Fitting an antibody to a helical face of VapC

The site on ribonuclease VapC from a Caldilineaceae bacterium poses a mixed chemical problem. Its helices expose leucine, isoleucine and tyrosine among glutamines and charged residues, so a binder has to cover oily surface while finding partners for the polar groups it takes out of water.

The target sequence is: MADSRICVDTDIVVDYLQGKHDAFINAILRFDACITSITLFELESVATLTTRQTQLLYQVYLAVNTLPFDDEAARHTARIMKEHRANERQLGLNDALVAGICVAAQVPLLTRKVRSFRYVEDLQVITPEDLAEI

The starting antibody Fv is: VH: EVQLVESGGNLVQPGGSLRLSCEVSGFTVSDYFMSWVRQAPGQGLEWLSIINDRDMIEYAESVKDRFTISRPDSKNTLYLQMNSLRAEDTGTYFCARIEKIGRHKKMVWGQGTTVTVSS VL: DIQMTQSPSSLSASVGDRVTITCQASQDVLFFLNWYQQKPGKAPKLLIYGASKLQTGVSSKFSGSGSGTHFTLTISSLQPEDIATYYCQQLFDVPFSFGGGTKVEIK

Here is the predicted structure of the unmutated complex.
Amino acid sequence: MADSRICVDTDIVVDYLQGKHDAFINAILRFDACITSITLFELESVATLTTRQTQLLYQVYLAVNTLPFDDEAARHTARIMKEHRANERQLGLNDALVAGICVAAQVPLLTRKVRSFRYVEDLQVITPEDLAEI
Amino acid sequence: EVQLVESGGNLVQPGGSLRLSCEVSGFTVSDYFMSWVRQAPGQGLEWLSIINDRDMIEYAESVKDRFTISRPDSKNTLYLQMNSLRAEDTGTYFCARIEKIGRHKKMVWGQGTTVTVSS
Amino acid sequence: DIQMTQSPSSLSASVGDRVTITCQASQDVLFFLNWYQQKPGKAPKLLIYGASKLQTGVSSKFSGSGSGTHFTLTISSLQPEDIATYYCQQLFDVPFSFGGGTKVEIK
Repeated sequence: MADSRICVDTDIVVDYLQGKHDAFINAILRFDACITSITLFELESVATLTTRQTQLLYQVYLAVNTLPFDDEAARHTARIMKEHRANERQLGLNDALVAGICVAAQVPLLTRKVRSFRYVEDLQVITPEDLAEI
Repeated sequence: EVQLVESGGNLVQPGGSLRLSCEVSGFTVSDYFMSWVRQAPGQGLEWLSIINDRDMIEYAESVKDRFTISRPDSKNTLYLQMNSLRAEDTGTYFCARIEKIGRHKKMVWGQGTTVTVSS
Repeated sequence: DIQMTQSPSSLSASVGDRVTITCQASQDVLFFLNWYQQKPGKAPKLLIYGASKLQTGVSSKFSGSGSGTHFTLTISSLQPEDIATYYCQQLFDVPFSFGGGTKVEIK
């Protein structure tokens, strides 16, 4: 039987690197965990990591698959951005890309940034607190 | 079909160098976590090194600074460059791919190649 | 580094016996633990992955259990073809350490 997937946003991975482990550990314990190619880009753009943070990042990459930014993700990202612009609502480019990927893959997003995604109607958002109750 | 075939094992004198190759088929080596494991005669298994799909590399302390794992972009082959070889490096060397199945991990192993470091 | 302590280091049992091998991790490895069978001159063969998942093509006489720091491999009915050395390995954190092995023999 296939495990249910969950997509881990950049903020959750950064928490893990900084010693706040619970959300990421719960995700990999209970789900087939993923990150987006945008999260991959953000993590690899970090200028300095300690030796321990580098080891923890290695564990992250071992534990997750990376969801691609493909044609379907691009179409959903464009739709999401048009909808936000039309309604004068804010969504950063990287967040829009993450949302488009998750919508295309039909995978819920684990993040602390509930307010950032509140207007993305077809994206299921899960918080660390929500994950503890599942 | 996934296959891993190691080669390059040989008899070599202490202080010498040797390069092991792992030719793969059925997958692209750069898409996976690839690892080397060794086994001295009559001894247990020892993990040596890993390279992930983003060229992040880790080594066991016993071989750090002497061994180098690599996978050149132009070839579908994993390498282990072994320098400053010692008698305790004698053993069978296995290439492995780490495969993720859902939330679980497996290792797919090659046949092994034998290295003997002896005067 | 995570240390894997495997016991016993060797055992001798009769054909048909139930055999249990244990593996203890020095730190929590969740369920990221594999079991291997190795016969002399051969590469290790994966038996169990994810602590309890049976590898395709492996006899159901092999079973695995445990999580966290304590794991077991069970052979339900030992046969001559099961003479081998058995290893556990954690795949939670590098270095991906192995247990010291358990050599299984028939009396």

All structures and binding outcomes here are computed predictions, not measurements. The prefixes H: and L: mark the antibody's heavy and light chains, and unprefixed residues belong to the target. Numbering runs sequentially along each chain. Each design is made from the best one so far, called the baseline.

1. Would H:p.Phe33Asn, in CDR-H1, count as an affinity-maturing mutation? No, predicted affinity stays about flat. The phenylalanine lies against target Tyr58, Tyr61 and Leu62, whereas asparagine only grazes Leu62. The contacts do not explain why losing that packing costs so little. The starting design remains the baseline.

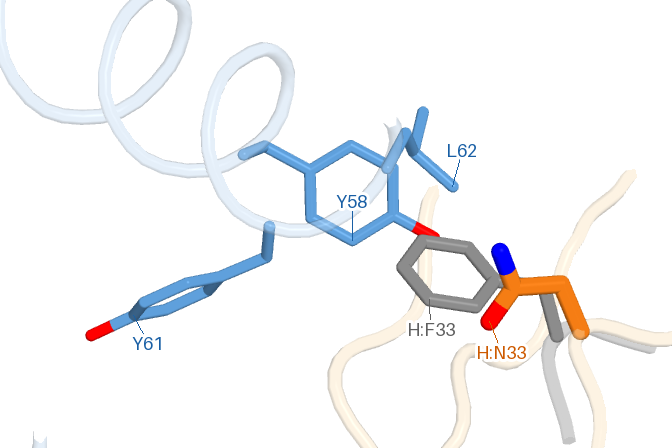
H:p.Phe33Asn is shown with the old side chain in gray, the new one in orange, and target Tyr58, Tyr61 and Leu62 in blue. Dashes in these pictures mark polar contacts in a single prediction; the description keeps to bonds found in a majority of the models.

2. Does the CDR-H2 variant H:p.Glu58Tyr retain less affinity than the baseline? No, it is predicted to hold more. The glutamate rests on the target's Tyr58, while the new tyrosine rests on Gln55, and the backbone of H:Met56 gains a hydrogen bond to target Tyr58. A neutral ring may suit this uncharged patch better than a carboxylate, which is costly to shield from water. The mutation joins the baseline.

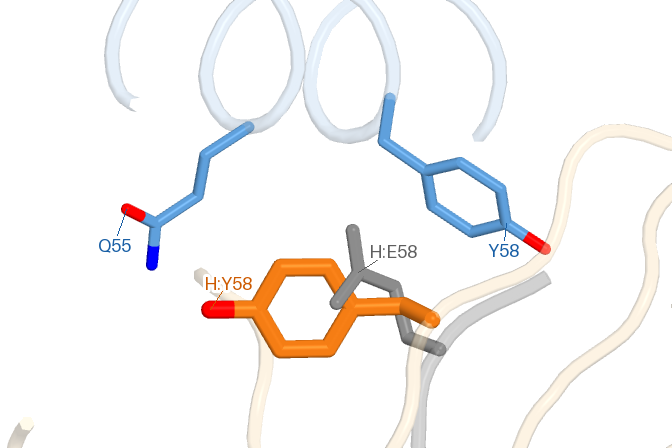
H:p.Glu58Tyr is shown beside target Gln55 and Tyr58.

3. True or false: H:p.Tyr58Thr/L:p.Leu91Phe and the baseline bind about equally? False; the variant is predicted to bind far worse. In the baseline, H:Tyr58 meets Gln55, and L:Leu91 in CDR-L3 just brushes Leu62. The variant cannot be placed reliably on the target. Lost heavy-chain packing or crowding by the new light-chain ring could be responsible, and neither mutation is kept.

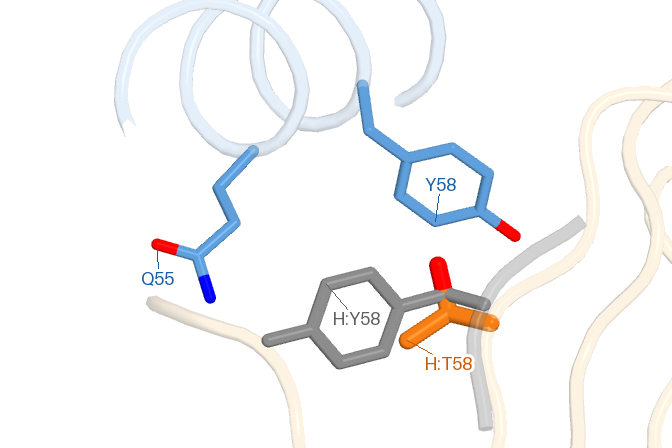
H:p.Tyr58Thr is shown with target Gln55 and Tyr58.

4. In what direction, if any, would H:p.Asn52Val in CDR-H2 move binding? Sharply downward, by prediction. The asparagine sits against target Tyr58 and hydrogen-bonds to it through its own backbone. Valine has the same backbone atoms, but its branched, nonpolar side chain may disturb the loop shape that presents them. No dependable pose is available to check this, and the baseline stands.

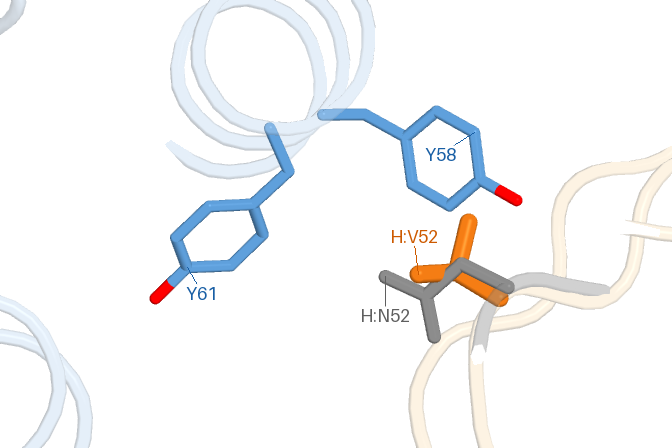
H:p.Asn52Val is laid onto the earlier design's pose, near target Tyr58 and Tyr61.

5. Suppose L:p.Phe92Gln/L:p.Asp93Tyr is swapped into CDR-L3. Would that be an upgrade? No, it is a large predicted downgrade. L:Gln92 still reaches Gln59 but lacks the phenylalanine's contact with Ile25. L:Tyr93 lies against Gln55 and Leu56, giving up the aspartate's salt bridge to Arg52 and hydrogen bond to Gln59. The backbone bond from H:Asn52 to target Tyr58 also goes. The new contacts apparently cannot repay these losses, though the cost cannot be divided between the mutations. Both are dropped.

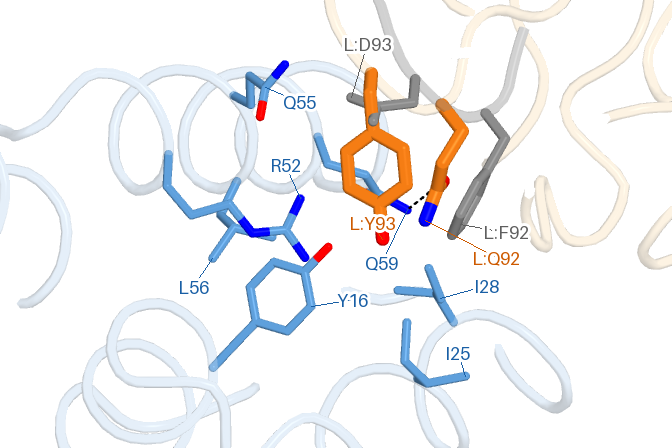
L:p.Phe92Gln/L:p.Asp93Tyr is shown among target residues including Ile25, Arg52, Gln55, Leu56 and Gln59.

6. Would H:p.Asn52Trp/H:p.Met56Asn mature affinity? No, it severely erodes predicted affinity. Both original CDR-H2 residues touch target Tyr58, and the methionine also covers Leu57 and Tyr61. The variant's placement is uncertain. Tryptophan may be too bulky, or asparagine too short and polar to replace methionine, or both. The baseline is unchanged.

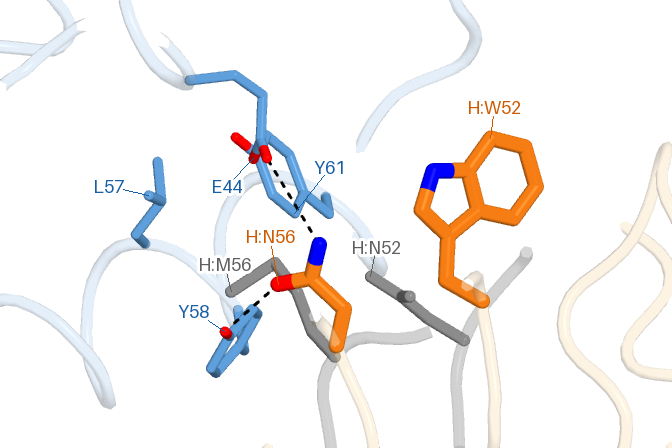
H:p.Asn52Trp/H:p.Met56Asn is shown with target Glu44, Leu57, Tyr58 and Tyr61.

7. Does H:p.Arg103His, in CDR-H3, leave less affinity than the baseline has? Yes, far less is predicted. The arginine forms a salt bridge with Asp3, lies along Phe31 and hydrogen-bonds to the backbone of Leu29. Histidine is shorter and mostly neutral, so it probably cannot do the same work, although no trustworthy pose emerges to show this. Arginine stays.

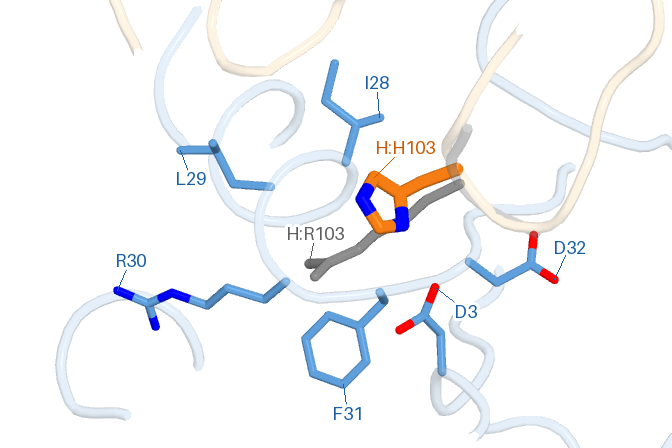
H:p.Arg103His is overlaid on the earlier design's pose, near target Asp3, Leu29, Phe31 and their neighbors.

8. The claim is that L:p.Phe92Asn and the baseline bind about equally. True or false? False; modelled binding is much worse. The phenylalanine contacts Ile25 and Gln59, while the asparagine variant finds no convincing position on the target. With L:Asp93 untouched this time, the result suggests that the large nonpolar ring matters in itself. The mutation is discarded.

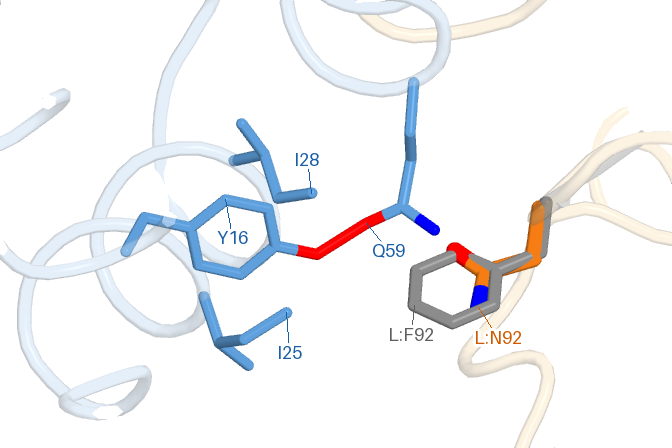
L:p.Phe92Asn is laid onto the earlier design's pose, beside target Tyr16, Ile25, Ile28 and Gln59.

9. Which way, if at all, would L:p.Phe31Gly in CDR-L1 move binding? Downward, in the prediction. The ring covers Leu29, whereas glycine makes no lasting contact. Nearby, L:Asp93 gains packing against Gln59, but L:Phe92 loses its backbone hydrogen bond to that residue. Less hydrophobic cover and a looser loop are plausible causes. The baseline holds.

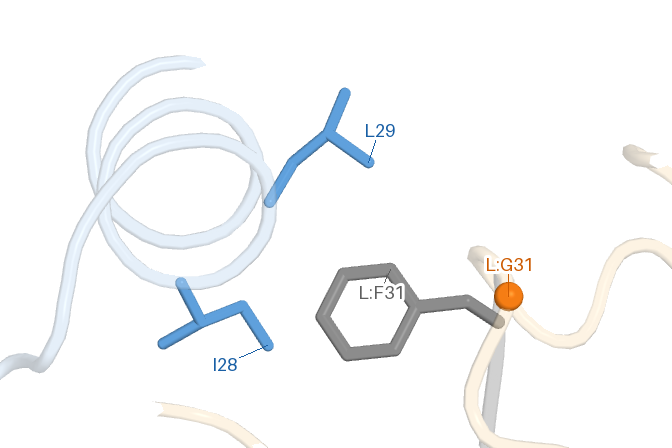
L:p.Phe31Gly is shown with target Ile28 and Leu29.

10. Would swapping in L:p.Phe92Arg be an upgrade for binding? No, it is a computed downgrade. Arginine only skims Ile25 and Gln59, where phenylalanine sits closely. Other losses include the salt bridge from L:Asp93 to Arg52 and the contact of L:Leu30 with Ile28. As with glutamine and asparagine, a polar side chain seems a poor partner for Ile25. Phenylalanine is retained.

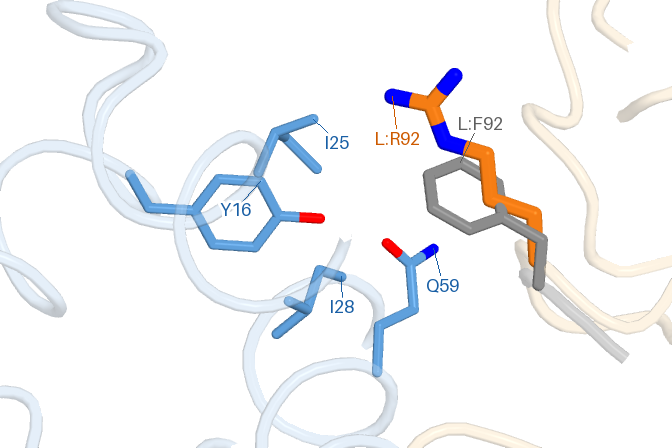
L:p.Phe92Arg is shown beside target Tyr16, Ile25, Ile28 and Gln59.

11. Is H:p.Lys105Arg, in CDR-H3, an affinity-maturing mutation? Yes, predicted affinity rises. Both side chains lean on Leu62, and the contact changes lie elsewhere. H:Tyr58 and L:Asp1 gain hydrogen bonds to Gln55 and L:Asp93 settles against Gln59, while H:Lys100 leaves Val64 and L:Phe92 loses its backbone bond to Gln59. Arginine's broader charged tip may help indirectly, by adjusting how the antibody sits. This design becomes the baseline.

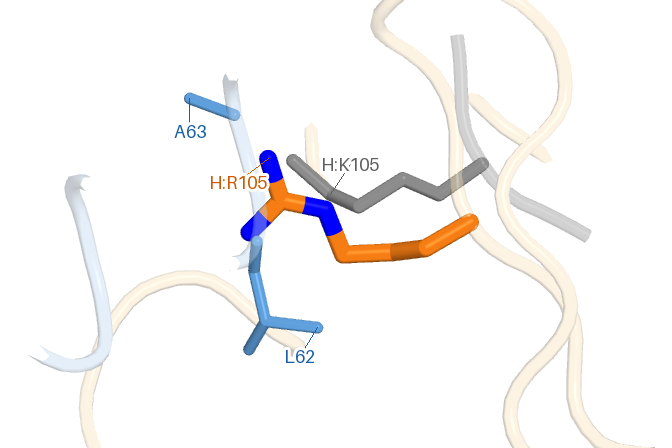
H:p.Lys105Arg is shown with target Leu62 and Ala63.

12. Does H:p.His104Asn/L:p.Val94Ile retain less affinity than the baseline? No, it is expected to hold more. Neither residue at H:104 in CDR-H3 touches the target steadily. In CDR-L3, isoleucine keeps valine's contacts with target Gln55 and Tyr58, including the backbone hydrogen bond to Gln55. H:Arg105 gains a hydrogen bond to the backbone of Leu62, while contacts from H:Met56 to Thr54, L:Asp1 to Gln55 and L:Phe32 to Ile28 lapse. Fuller packing or a resettled CDR-H3 could explain the gain, but neither mutation is tested alone. Both are carried forward.

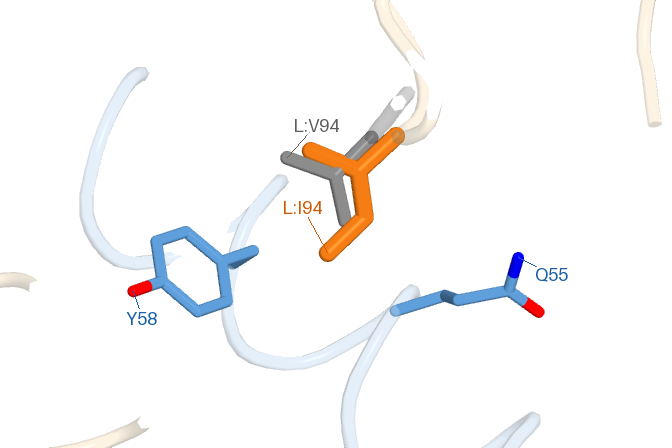
L:p.Val94Ile is shown beside target Gln55 and Tyr58.

13. True or false: L:p.Ile94Pro binds about as well as the baseline? False; it is predicted to bind far worse. Proline still touches target Tyr58 but loses both the packing and the backbone hydrogen bond at Gln55. H:Tyr58 also parts from Thr51. Proline has no amide hydrogen and restricts the backbone, either of which could undo the fit at Gln55. Isoleucine stays.

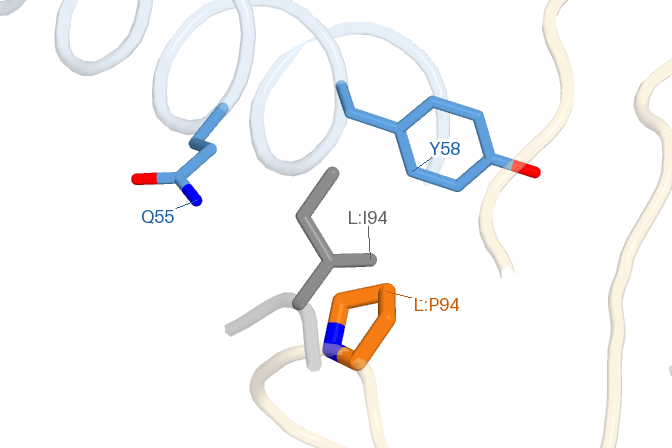
L:p.Ile94Pro is shown with target Gln55 and Tyr58.

14. In what direction, if any, would H:p.Asn52Glu shift binding? Steeply downward, as modelled. Glutamate loses the asparagine's hold on target Tyr58 and scarcely reaches Tyr61. H:Phe33 and H:Ile50 also come away from target Tyr58, although H:Lys100 gains contacts, including a salt bridge to Asp32. Together with the valine and tryptophan designs, this suggests a position suited to a small, neutral, polar residue. The mutation is not kept.

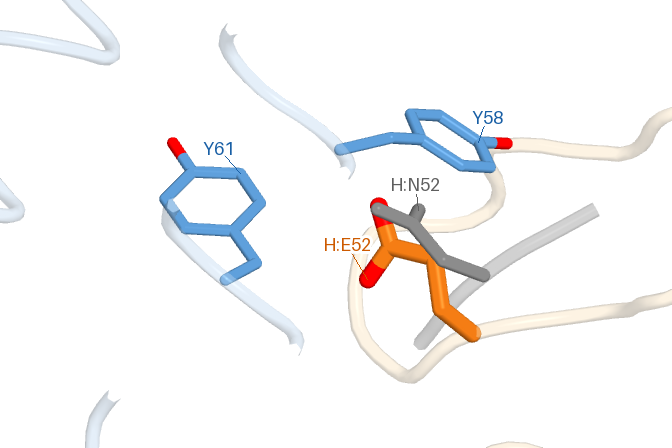
H:p.Asn52Glu is shown beside target Tyr58 and Tyr61.

The best design overall is design 12, which carries H:p.Glu58Tyr/H:p.His104Asn/H:p.Lys105Arg/L:p.Val94Ile. It is predicted to bind far better than the start, with a confidently modelled interface.

Its sequence is: VH: EVQLVESGGNLVQPGGSLRLSCEVSGFTVSDYFMSWVRQAPGQGLEWLSIINDRDMIYYAESVKDRFTISRPDSKNTLYLQMNSLRAEDTGTYFCARIEKIGRNRKMVWGQGTTVTVSS VL: DIQMTQSPSSLSASVGDRVTITCQASQDVLFFLNWYQQKPGKAPKLLIYGASKLQTGVSSKFSGSGSGTHFTLTISSLQPEDIATYYCQQLFDIPFSFGGGTKVEIK

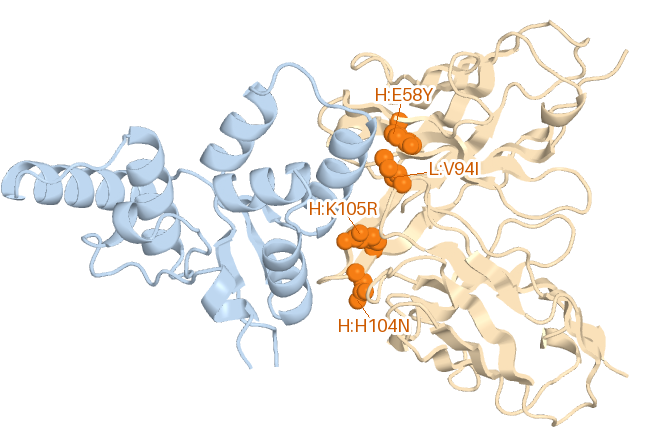
The whole final complex is shown with the target in pale blue, the antibody in pale orange, and side chains that differ from the start as orange spheres.

Against this target, the predictions favor nonpolar cover edged with well-placed polar groups. Around target Tyr58 and Tyr61, that means compact H:Asn52 alongside H:Ile50 and H:Met56, while the ring of H:Phe33 appears replaceable. At Gln55 they favor tyrosine at H:58 and a branched aliphatic residue at L:94 whose backbone can hydrogen-bond. Ile25 and Leu29 are best served by the rings of L:Phe92 and L:Phe31. Arginine is preferred at H:103, reaching Asp3, and at H:105, over Leu62. Salt bridges from L:Asp93 to Arg52 and H:Arg54 to Glu44 also feature in the final model, though neither is tested alone. The predictions argue against replacing H:Asn52, shortening H:Arg103, stripping the ring from L:31, making L:92 polar, or putting proline at L:94.